# Tuning a nanobody against an EthD domain-containing protein

The target is an EthD domain-containing protein from Actinomycetota.

Target sequence: MPAHVWTDTWKVKPGRVEDFVSLMEKFDGILTRLDVRPSYHTLVQELAGPGAGGGFNTFHHTFGYPSYEEYGKATDIFFADPEFEELFGVDALGPDAPCETVHGAIGQVVFMK

Starting nanobody, numbered sequentially along the chain: DVQLVESGGGSVQAGGSLRLSCAASGRLSRFYILAWFRQAPGKEREFVVAINGASGRTSYADSVKGRFTISVDNAKDTVYLQMNSLKPEDTAVYYCAALGEGFLSLGEYQYWGLGTQVTVSS

Co-folded model of the target and the binder:
Amino acid sequence: MPAHVWTDTWKVKPGRVEDFVSLMEKFDGILTRLDVRPSYHTLVQELAGPGAGGGFNTFHHTFGYPSYEEYGKATDIFFADPEFEELFGVDALGPDAPCETVHGAIGQVVFMK
Amino acid sequence: DVQLVESGGGSVQAGGSLRLSCAASGRLSRFYILAWFRQAPGKEREFVVAINGASGRTSYADSVKGRFTISVDNAKDTVYLQMNSLKPEDTAVYYCAALGEGFLSLGEYQYWGLGTQVTVSS
């Protein structure tokens, strides 16, 4: 059974939450422009809970395609896109990035109602 | 799981050349960025070079610019690092790394090889 969901947990650097949210909104806009929209796309900010740090700087980003094949088709398109490369490419990596990944995984949807 | 295995390291005199290879057990084209890092004894691991596998755009550390060239052969699922005009300060363990199988890892490479030793003698 193919995996359908990418889940990332991000720790956003102090003072960089607006930059991070803007970056993710730009990513969403790129998916629309390229006509490679996922089945769903969410960004959730952690507010409270036993593991929450209280800084409001942990975000859970989830997006999903119907199959690995659909994910592969989408990435073939947006990995080659110049706007995507400007935001996430070889020159965007480094100490100036607004965040770091704490966890990233692909998962299978068990149910969705 | 993807495994990355480096090879091609060895000893060479200053001014010499070496070509490193990094073979992937899966398809390299699934990764957004492929990179080489190096670590000299007692120092932090440092960035050497990265390439966008789709566009071919590269970014080199200033210390290696003009001397090192990264390339990708997707048919062989292999990343290469051609190192020319080697200097003693290039002595290090060289690591291959890959980013983007969950694509939004911003500066955090997901897969690492075990490394290959490069030693440059005066």
């Amino acid at each position: 059974m193919p995996a359908h969901v990418w889940t990332d947990t991000w720790k956003v650097k102090p003072g960089r939450v607006e930059d991070f949210v803007s970056l993710m909104e730009k990513f969403d806009g790129i998916l629309t422009r390229l006509d490679v929209r996922p089945s769903y796309h969410t960004l959730v900010q952690e507010l409270a809970g036993p593991g929450a740090g209280g800084g409001f700087n942990t975000f859970h980003h989830t997006f999903g395609y119907p199959s690995y094949e659909e994910y592969g088709k989408a990435t073939d398109i947006f990995f080659a896109d110049p706007e995507f490369e400007e935001l996430f490419g070889v020159d965007a990596l480094g100490p100036d990035a607004p965040c770091e990944t704490v966890h990233g995984a692909i998962g299978q949807v068990v149910f969705m109602k | 799981d993807v495994q990355l295995v480096e090879s091609g390291g060895g000893s060479v005199q200053a001014g010499g050349s070496l070509r490193l290879s990094c073979a992937a057990s899966g398809r390299l084209s699934r990764f957004y960025i492929l990179a080489w890092f190096r670590q000299a004894p007692g120092k932090e691991r440092e960035f050497v070079v990265a390439i966008n596998g789709a566009s071919g755009r590269t970014s080199y550390a200033d210390s290696v610019k003009g001397r090192f060239t990264i390339s990708v052969d997707n048919a062989k699922d292999t990343v290469y690092l051609q190192m020319n005009s080697l200097k003693p300060e290039d002595t290090a363990v060289y690591y291959c790394a890959a980013l983007g199988e969950g694509f939004l890892s911003l500066g955090e490479y997901q897969y690492w090889g075990l490394g290959t030793q490069v030693t440059v003698s005066s």

All structures and binding outcomes here come from computation, and none from measurement.

## 1. Tyr32→Phe/Glu101→Lys/Phe103→Tyr

Together, these mutations are predicted to improve binding over the starting nanobody. In CDR1, Phe32 sheds a hydroxyl but keeps its place against the target's Phe79, Phe84, Phe88 and Gly89, a greasy patch suited to a plain aromatic ring. In CDR3, position 101 reverses its charge and goes from grazing target Trp6 to grazing Phe79. Tyr103 rests on target Trp6, whereas Phe103 lay against Phe27, Phe63 and Phe84.

Nearby, the binder's Leu106 gains a backbone hydrogen bond to target Thr101. No single mutation can take the credit, and all three carry forward.

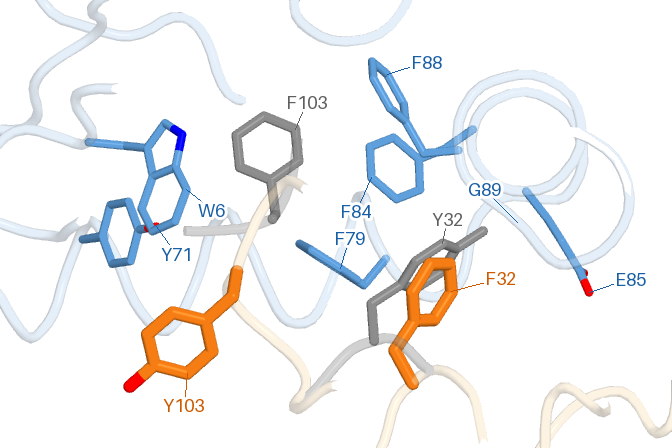
Tyr32→Phe and Phe103→Tyr near target Trp6, Phe79, Phe84 and Phe88, with old side chains in gray, new ones in orange and target residues in blue. Throughout, dashed lines are the polar contacts of just the one model drawn; only those that persist from model to model count as bonds in the text.

## 2. Glu108→Gln

This CDR3 mutation is predicted to improve binding, and it joins the best design so far. Both side chains lie against target Thr101, so packing does not explain the gain. Charge might: in the starting model, Glu108 sat close to the target's Glu100, and a neutral amide of similar shape would avoid any repulsion there.

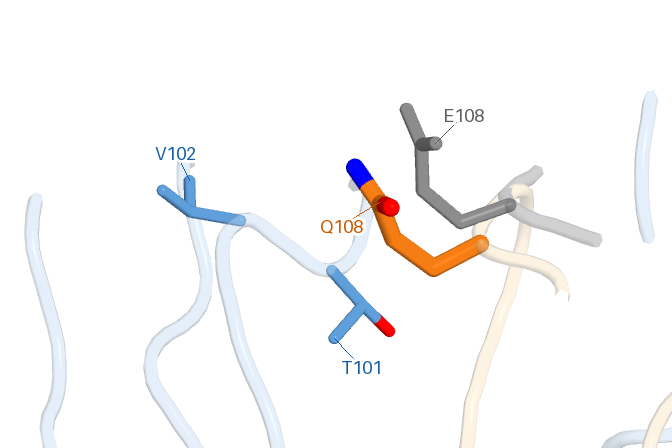
Glu108→Gln beside target Thr101 and Val102.

## 3. Tyr103→Ala/Leu106→Asn/Gly107→Ile

This variant is predicted to impair binding severely and is dropped. It yields no reliable bound structure, so only the old contacts offer clues. Tyr103 covered target Trp6 and Ile106, while the binder's Leu106 nestled against Trp10, Phe88 and Ala92. Alanine and asparagine give up much of that nonpolar surface, and isoleucine adds bulk where Gly107 only brushed target Leu93. Any of these could contribute.

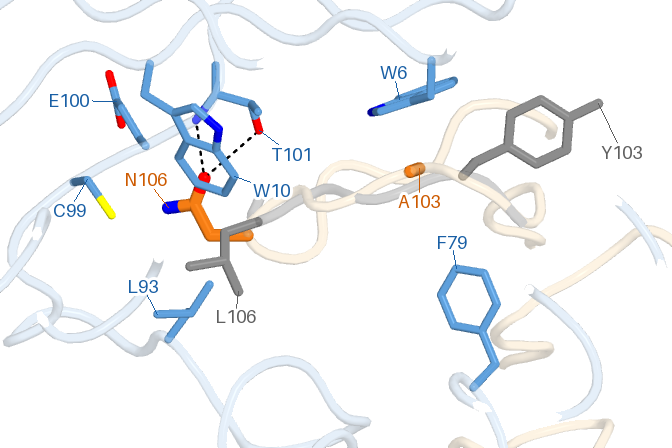
Leu106→Asn and Tyr103→Ala with target Trp6, Trp10, Leu93 and Thr101.

## 4. Leu106→Trp

Tryptophan here is predicted to impair binding, so leucine stays. The larger ring keeps leucine's partners and the backbone hydrogen bonds to target Thr101, and it also reaches Leu23, Leu93, Ala97, Pro98 and Cys99. Over in CDR2, however, Asn52 loses its hydrogen bond to target Glu85 and Arg57 loses its salt bridge to the same residue. The bulk may nudge the nanobody out of its best fit. Touching more of the target is not enough.

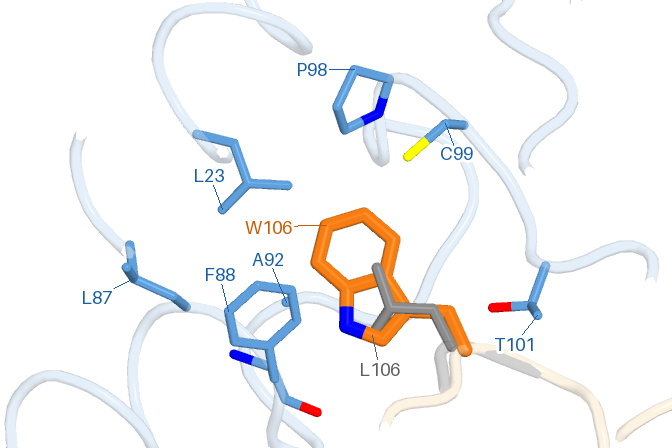
Leu106→Trp among target Leu23, Phe88, Ala92, Pro98 and Cys99.

## 5. Phe32→Leu

The prediction is that this mutation impairs binding sharply, and it is discarded. No confident placement of the nanobody emerges. Phe32 had been lying against the target's Phe79, Phe84, Phe88 and Gly89. Leucine is hydrophobic too, but it is smaller and lacks a flat face, which suggests that this cluster of phenylalanines wants an aromatic partner.

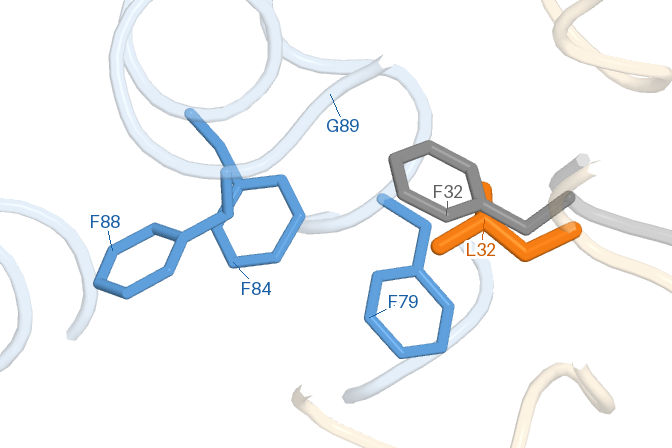
Phe32→Leu against target Phe79, Phe84, Phe88 and Gly89.

## 6. Arg57→Tyr

Swapping this CDR2 arginine is predicted to impair binding, and the change is not kept. Arg57 formed salt bridges with target Glu85 and Asp91. Tyrosine lies against those residues and Val90, and hydrogen-bonds to Asp91, but it offers no positive charge to an acidic surface. That is a plausible cost, along with the loss of the hydrogen bond from binder Ser55 to Glu85.

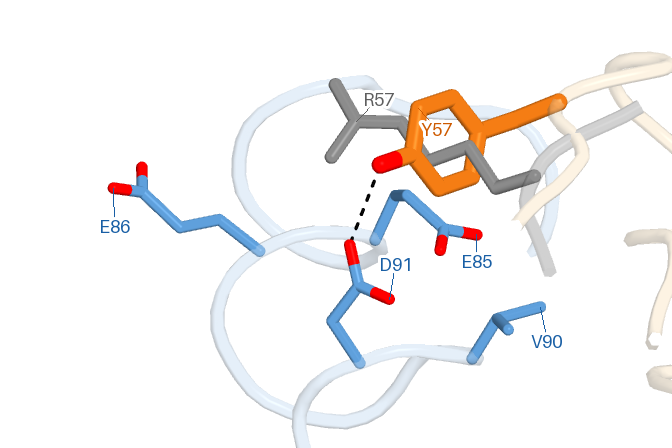
Arg57→Tyr near target Glu85, Val90 and Asp91.

## 7. Ile33→Met/Arg57→Lys/Gly102→Ala

This trio is predicted to impair binding heavily, and none of it is retained. Met33 sits on target Gly89 and Val90 as isoleucine did. Lys57 preserves the salt bridge to Asp91 but not the one to Glu85. In CDR3, Ala102 lacks the backbone hydrogen bond that glycine made to target Tyr71, and the binder's Leu106 loses its backbone-to-backbone bond with Thr101. An added methyl may disturb the loop, though the three effects cannot be separated.

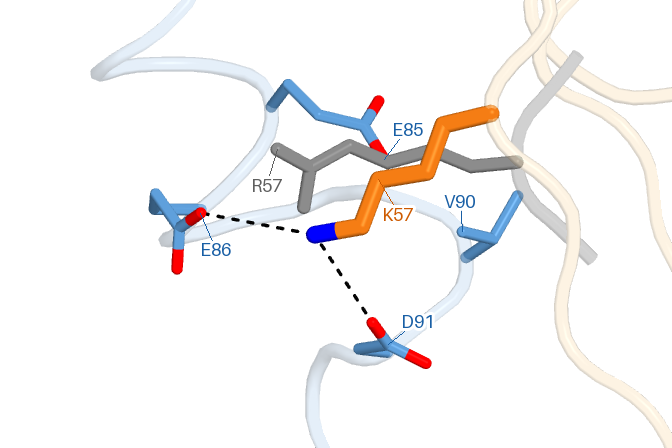
Arg57→Lys near target Glu85, Val90 and Asp91.

## 8. Phe32→Val/Arg57→Tyr/Leu106→Arg

Combining these is predicted to impair binding drastically, so the variant is set aside. There is no trustworthy complex to inspect, but each mutation has a likely cost. Val32 removes the ring from the target's phenylalanine cluster, Tyr57 repeats a mutation that was unfavorable alone, and Arg106 brings a charge to the nonpolar site formed by target Trp10, Phe88 and Ala92.

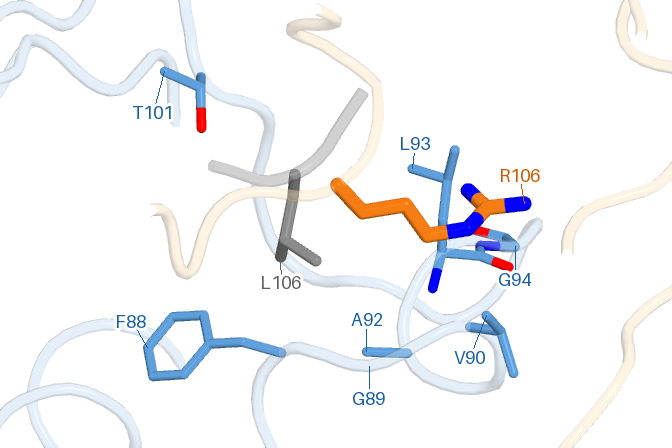
Leu106→Arg, with the variant laid onto the earlier design's pose, near target Phe88, Ala92, Leu93 and Thr101.

## 9. Leu106→Asn

On its own, this mutation is predicted to impair binding, and leucine remains. Asn106 still touches target Trp10, reaches Leu93 and hydrogen-bonds to the backbone of Cys99. It gives up Phe88, Ala92 and the backbone-to-backbone bond with Thr101. The new polar contact apparently cannot repay the lost hydrophobic packing. The penalty is milder than in variant 3, so the other mutations there probably added to the damage.

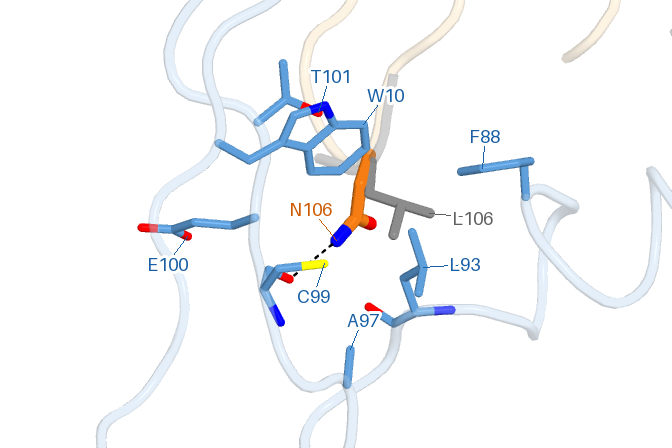
Leu106→Asn near target Trp10, Phe88, Leu93, Cys99 and Thr101.

## 10. Lys101→Glu

Restoring the original glutamate is predicted to impair binding by a wide margin, so lysine is retained. Lys101 only skimmed target Phe79, while Glu101 makes a hydrogen bond to Tyr68. Yet the binder's Leu106 loses its contact with Ala92 and its backbone bonds to target Thr101.

Those bonds first appeared in the variant that introduced lysine. Position 101 may therefore influence how CDR3 sits, and a negative charge may also be unwelcome on a target with so many acidic residues.

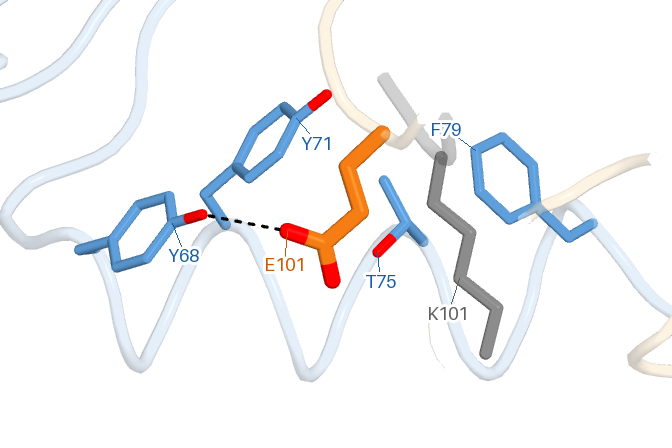
Lys101→Glu, with the old binder laid onto the new pose, near target Tyr68, Tyr71, Thr75 and Phe79.

## 11. Leu104→Thr

Threonine at this CDR3 position is predicted to impair binding and is not adopted. Leu104 occupied an aromatic pocket lined by target Trp6, Trp10, Phe27, Phe84 and Phe88. The shorter, more polar threonine keeps only Trp6 and Phe88, despite gaining a backbone hydrogen bond to Trp6. The neighboring binder Leu106 also slips off Phe88. The pocket is probably left underfilled.

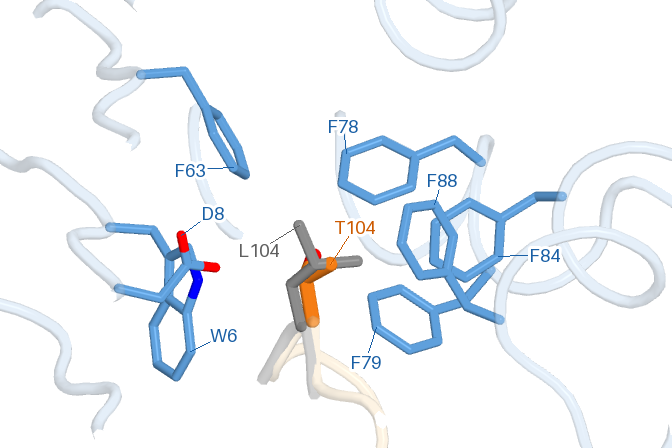
Leu104→Thr among target Trp6, Phe84 and Phe88.

## 12. Ala50→Leu/Gly102→Met/Tyr103→Ser

These mutations are predicted to impair binding, and the best design so far stands. The nanobody shifts on the target. In CDR2, Ala50 sat snugly on target Val90, whereas the larger leucine makes only glancing contact. Met102 trades glycine's backbone bond to Tyr71 for contact with target Ile106, and Ser103 leaves Trp6 and Ile106 for target Gly104.

The salt bridge from binder Arg57 to Asp91 also disappears. Enlarging two small residues while shrinking a large one may spoil the fit, but no one mutation can be blamed.

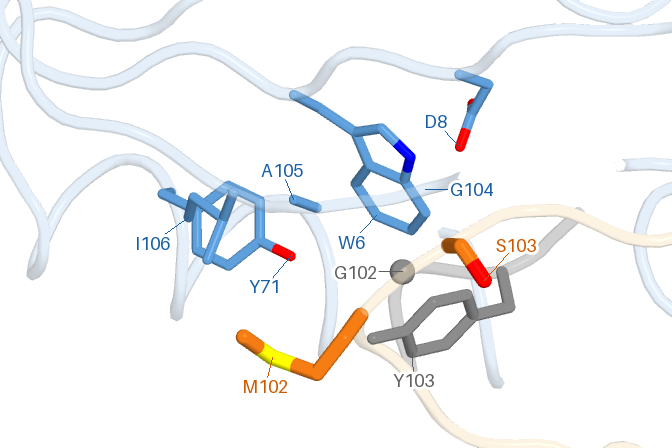
Gly102→Met and Tyr103→Ser, with the old binder laid onto the new pose, near target Trp6, Tyr71, Gly104 and Ile106.

## 13. Leu104→Phe

Phenylalanine is predicted to impair binding here, and leucine keeps its place. The ring retains all of leucine's partners, adds target Met24 and His61, and comes with a backbone hydrogen bond to Trp6. These contacts do not explain the decline. Since threonine was also unfavorable, the pocket may simply suit leucine's intermediate size and flexible shape.

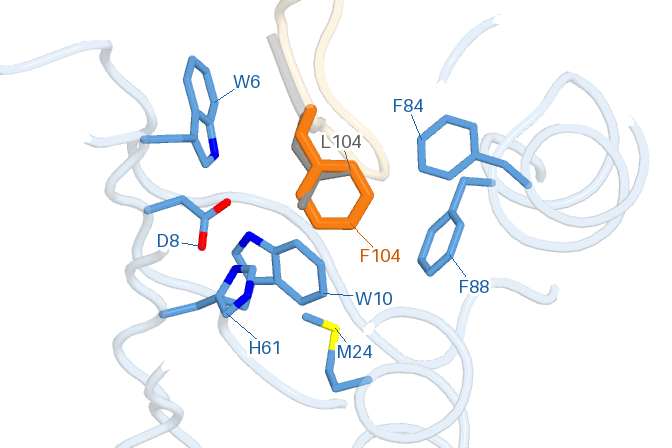
Leu104→Phe among target Trp6, Trp10, Met24, His61, Phe84 and Phe88.

## 14. Ser55→Gly/Gly100→Ala/Leu106→Gly

This set is predicted to impair binding and is left behind. Gly55 cannot make serine's hydrogen bond to target Glu85, and Ala100 loses glycine's faint touch on Phe79. Gly106 holds on to a backbone bond with target Thr101 but has no side chain to lay against Trp10, Phe88 and Ala92. That vacancy fits the other results at position 106, although the accompanying mutations may matter too.

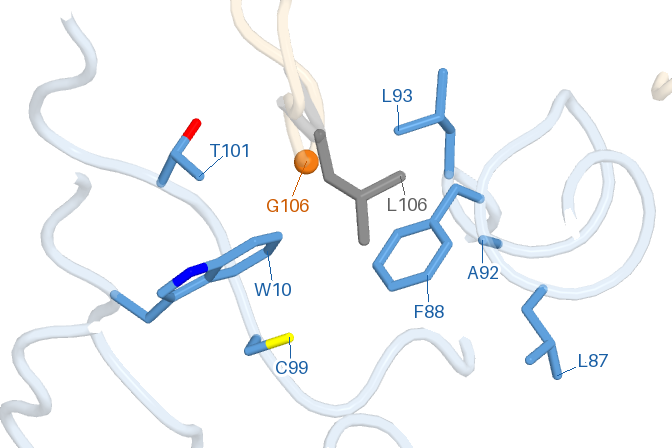
Leu106→Gly near target Trp10, Phe88, Ala92 and Thr101.

## 15. Ala54→Asn

This CDR2 mutation is predicted to improve binding, making the variant the best design so far. Ala54 had no stable contact with the target. Asparagine's amide reaches the backbone of Phe79 and forms a hydrogen bond, a likely source of the gain.

Binder Asn52 also picks up a bond to the backbone of target Val90, and Phe32 now touches Glu85. Arg57 loses its salt bridge to Glu85, so that pairing appears dispensable, while the one to Asp91 survives.

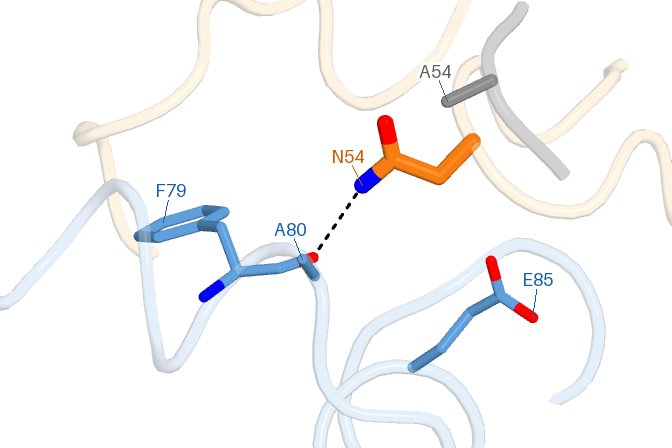
Ala54→Asn beside target Phe79, Ala80 and Glu85.

## 16. Ala50→Trp

Tryptophan at this position is predicted to impair binding greatly, so alanine stays. The model finds no convincing way to seat the nanobody. Alanine's methyl group rested directly on target Val90, and there is probably no room for a large ring. The shifted pose of the variant containing Leu50 is consistent with that reading.

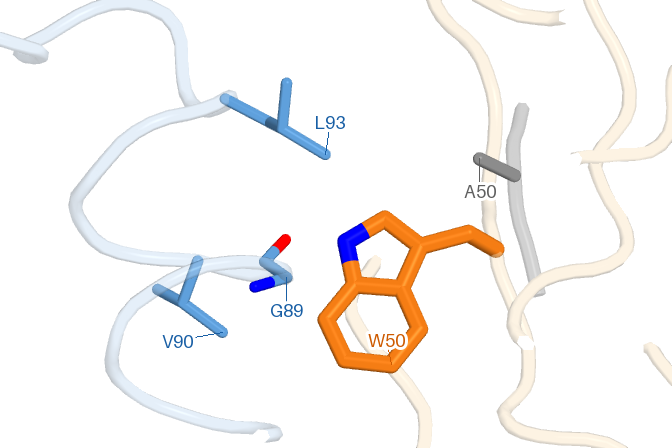
Ala50→Trp near target Gly89, Val90 and Leu93.

## 17. Phe32→Leu/Tyr103→Glu/Leu104→Tyr

A steep penalty follows: the combination is predicted to impair binding and is not carried forward. Its bound structure is too uncertain to interpret. Leu32 was already very costly alone and could suffice to explain the result. In addition, Glu103 puts a charge where tyrosine covered target Trp6 and Ile106, and Tyr104 brings a ring and a hydroxyl to the pocket that preferred leucine to phenylalanine.

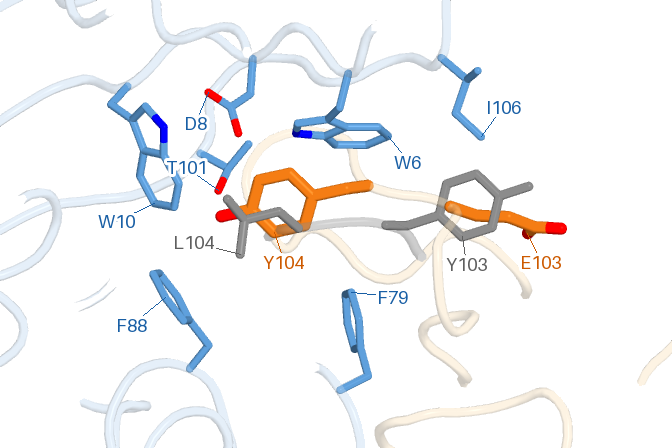
Leu104→Tyr and Tyr103→Glu, with the variant laid onto the earlier design's pose, near target Trp6, Trp10, Phe88 and Ile106.

## 18. Asn52→Trp/Ser55→Arg/Tyr103→Gln

These three are predicted to impair binding profoundly and are discarded. No dependable pose results. Asn52 and Ser55 both hydrogen-bonded to target Glu85, and Asn52 also bonded to the backbone of Val90. Much larger side chains may crowd this compact network, even though arginine's charge suits glutamate. Gln103 also takes the aromatic ring away from target Trp6, so the cause remains unresolved.

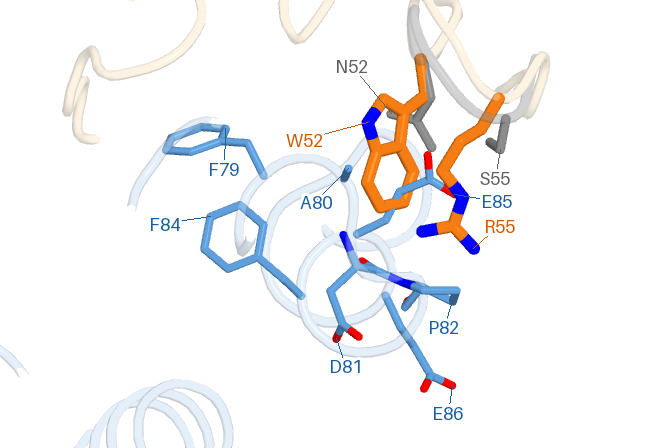
Asn52→Trp and Ser55→Arg, with the variant laid onto the earlier design's pose, near target Phe79, Ala80 and Glu85.

## The final design

The overall best is variant 15, carrying Tyr32→Phe/Ala54→Asn/Glu101→Lys/Phe103→Tyr/Glu108→Gln. It is predicted to bind far better than the starting nanobody, with moderate confidence in the modelled interface.

Final sequence: DVQLVESGGGSVQAGGSLRLSCAASGRLSRFFILAWFRQAPGKEREFVVAINGNSGRTSYADSVKGRFTISVDNAKDTVYLQMNSLKPEDTAVYYCAALGKGYLSLGQYQYWGLGTQVTVSS

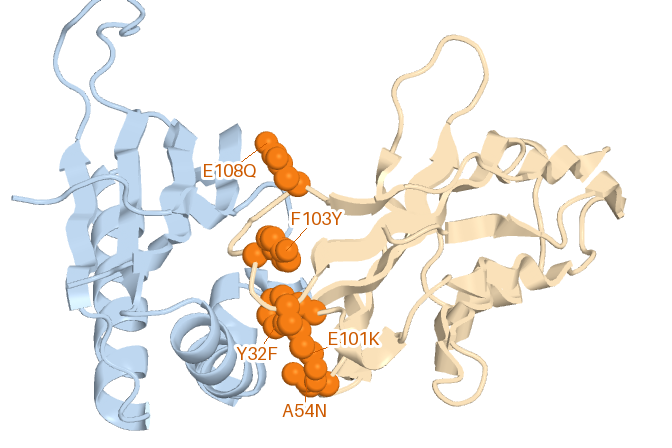
The whole final complex, with the target in pale blue, the binder in pale orange and side chains that differ from the start as orange spheres.

## What this target wants

The predictions favor well-fitted hydrophobic side chains on the target's aromatic surface. Binder position 32 wants a ring against Phe79, Phe84 and Phe88. Leucine does best at 104, in the pocket around target Trp6, Trp10 and Phe27, and at 106, where the backbone also pairs with target Thr101. Every larger or smaller replacement tried at those two positions fared worse. Tyr103 and Gly102 look worth keeping, though they were only changed alongside other residues.

In CDR2, the predictions favor polar partners: Asn52 and Ser55 for target Glu85, Asn54 for the backbone of Phe79, and Arg57 for Asp91. Position 50 should stay small against target Val90. In CDR3, they favor lysine at 101 and glutamine at 108 over glutamate. Avoid those negative charges, polar side chains in the leucine sites, and bulk added merely to touch more of the target.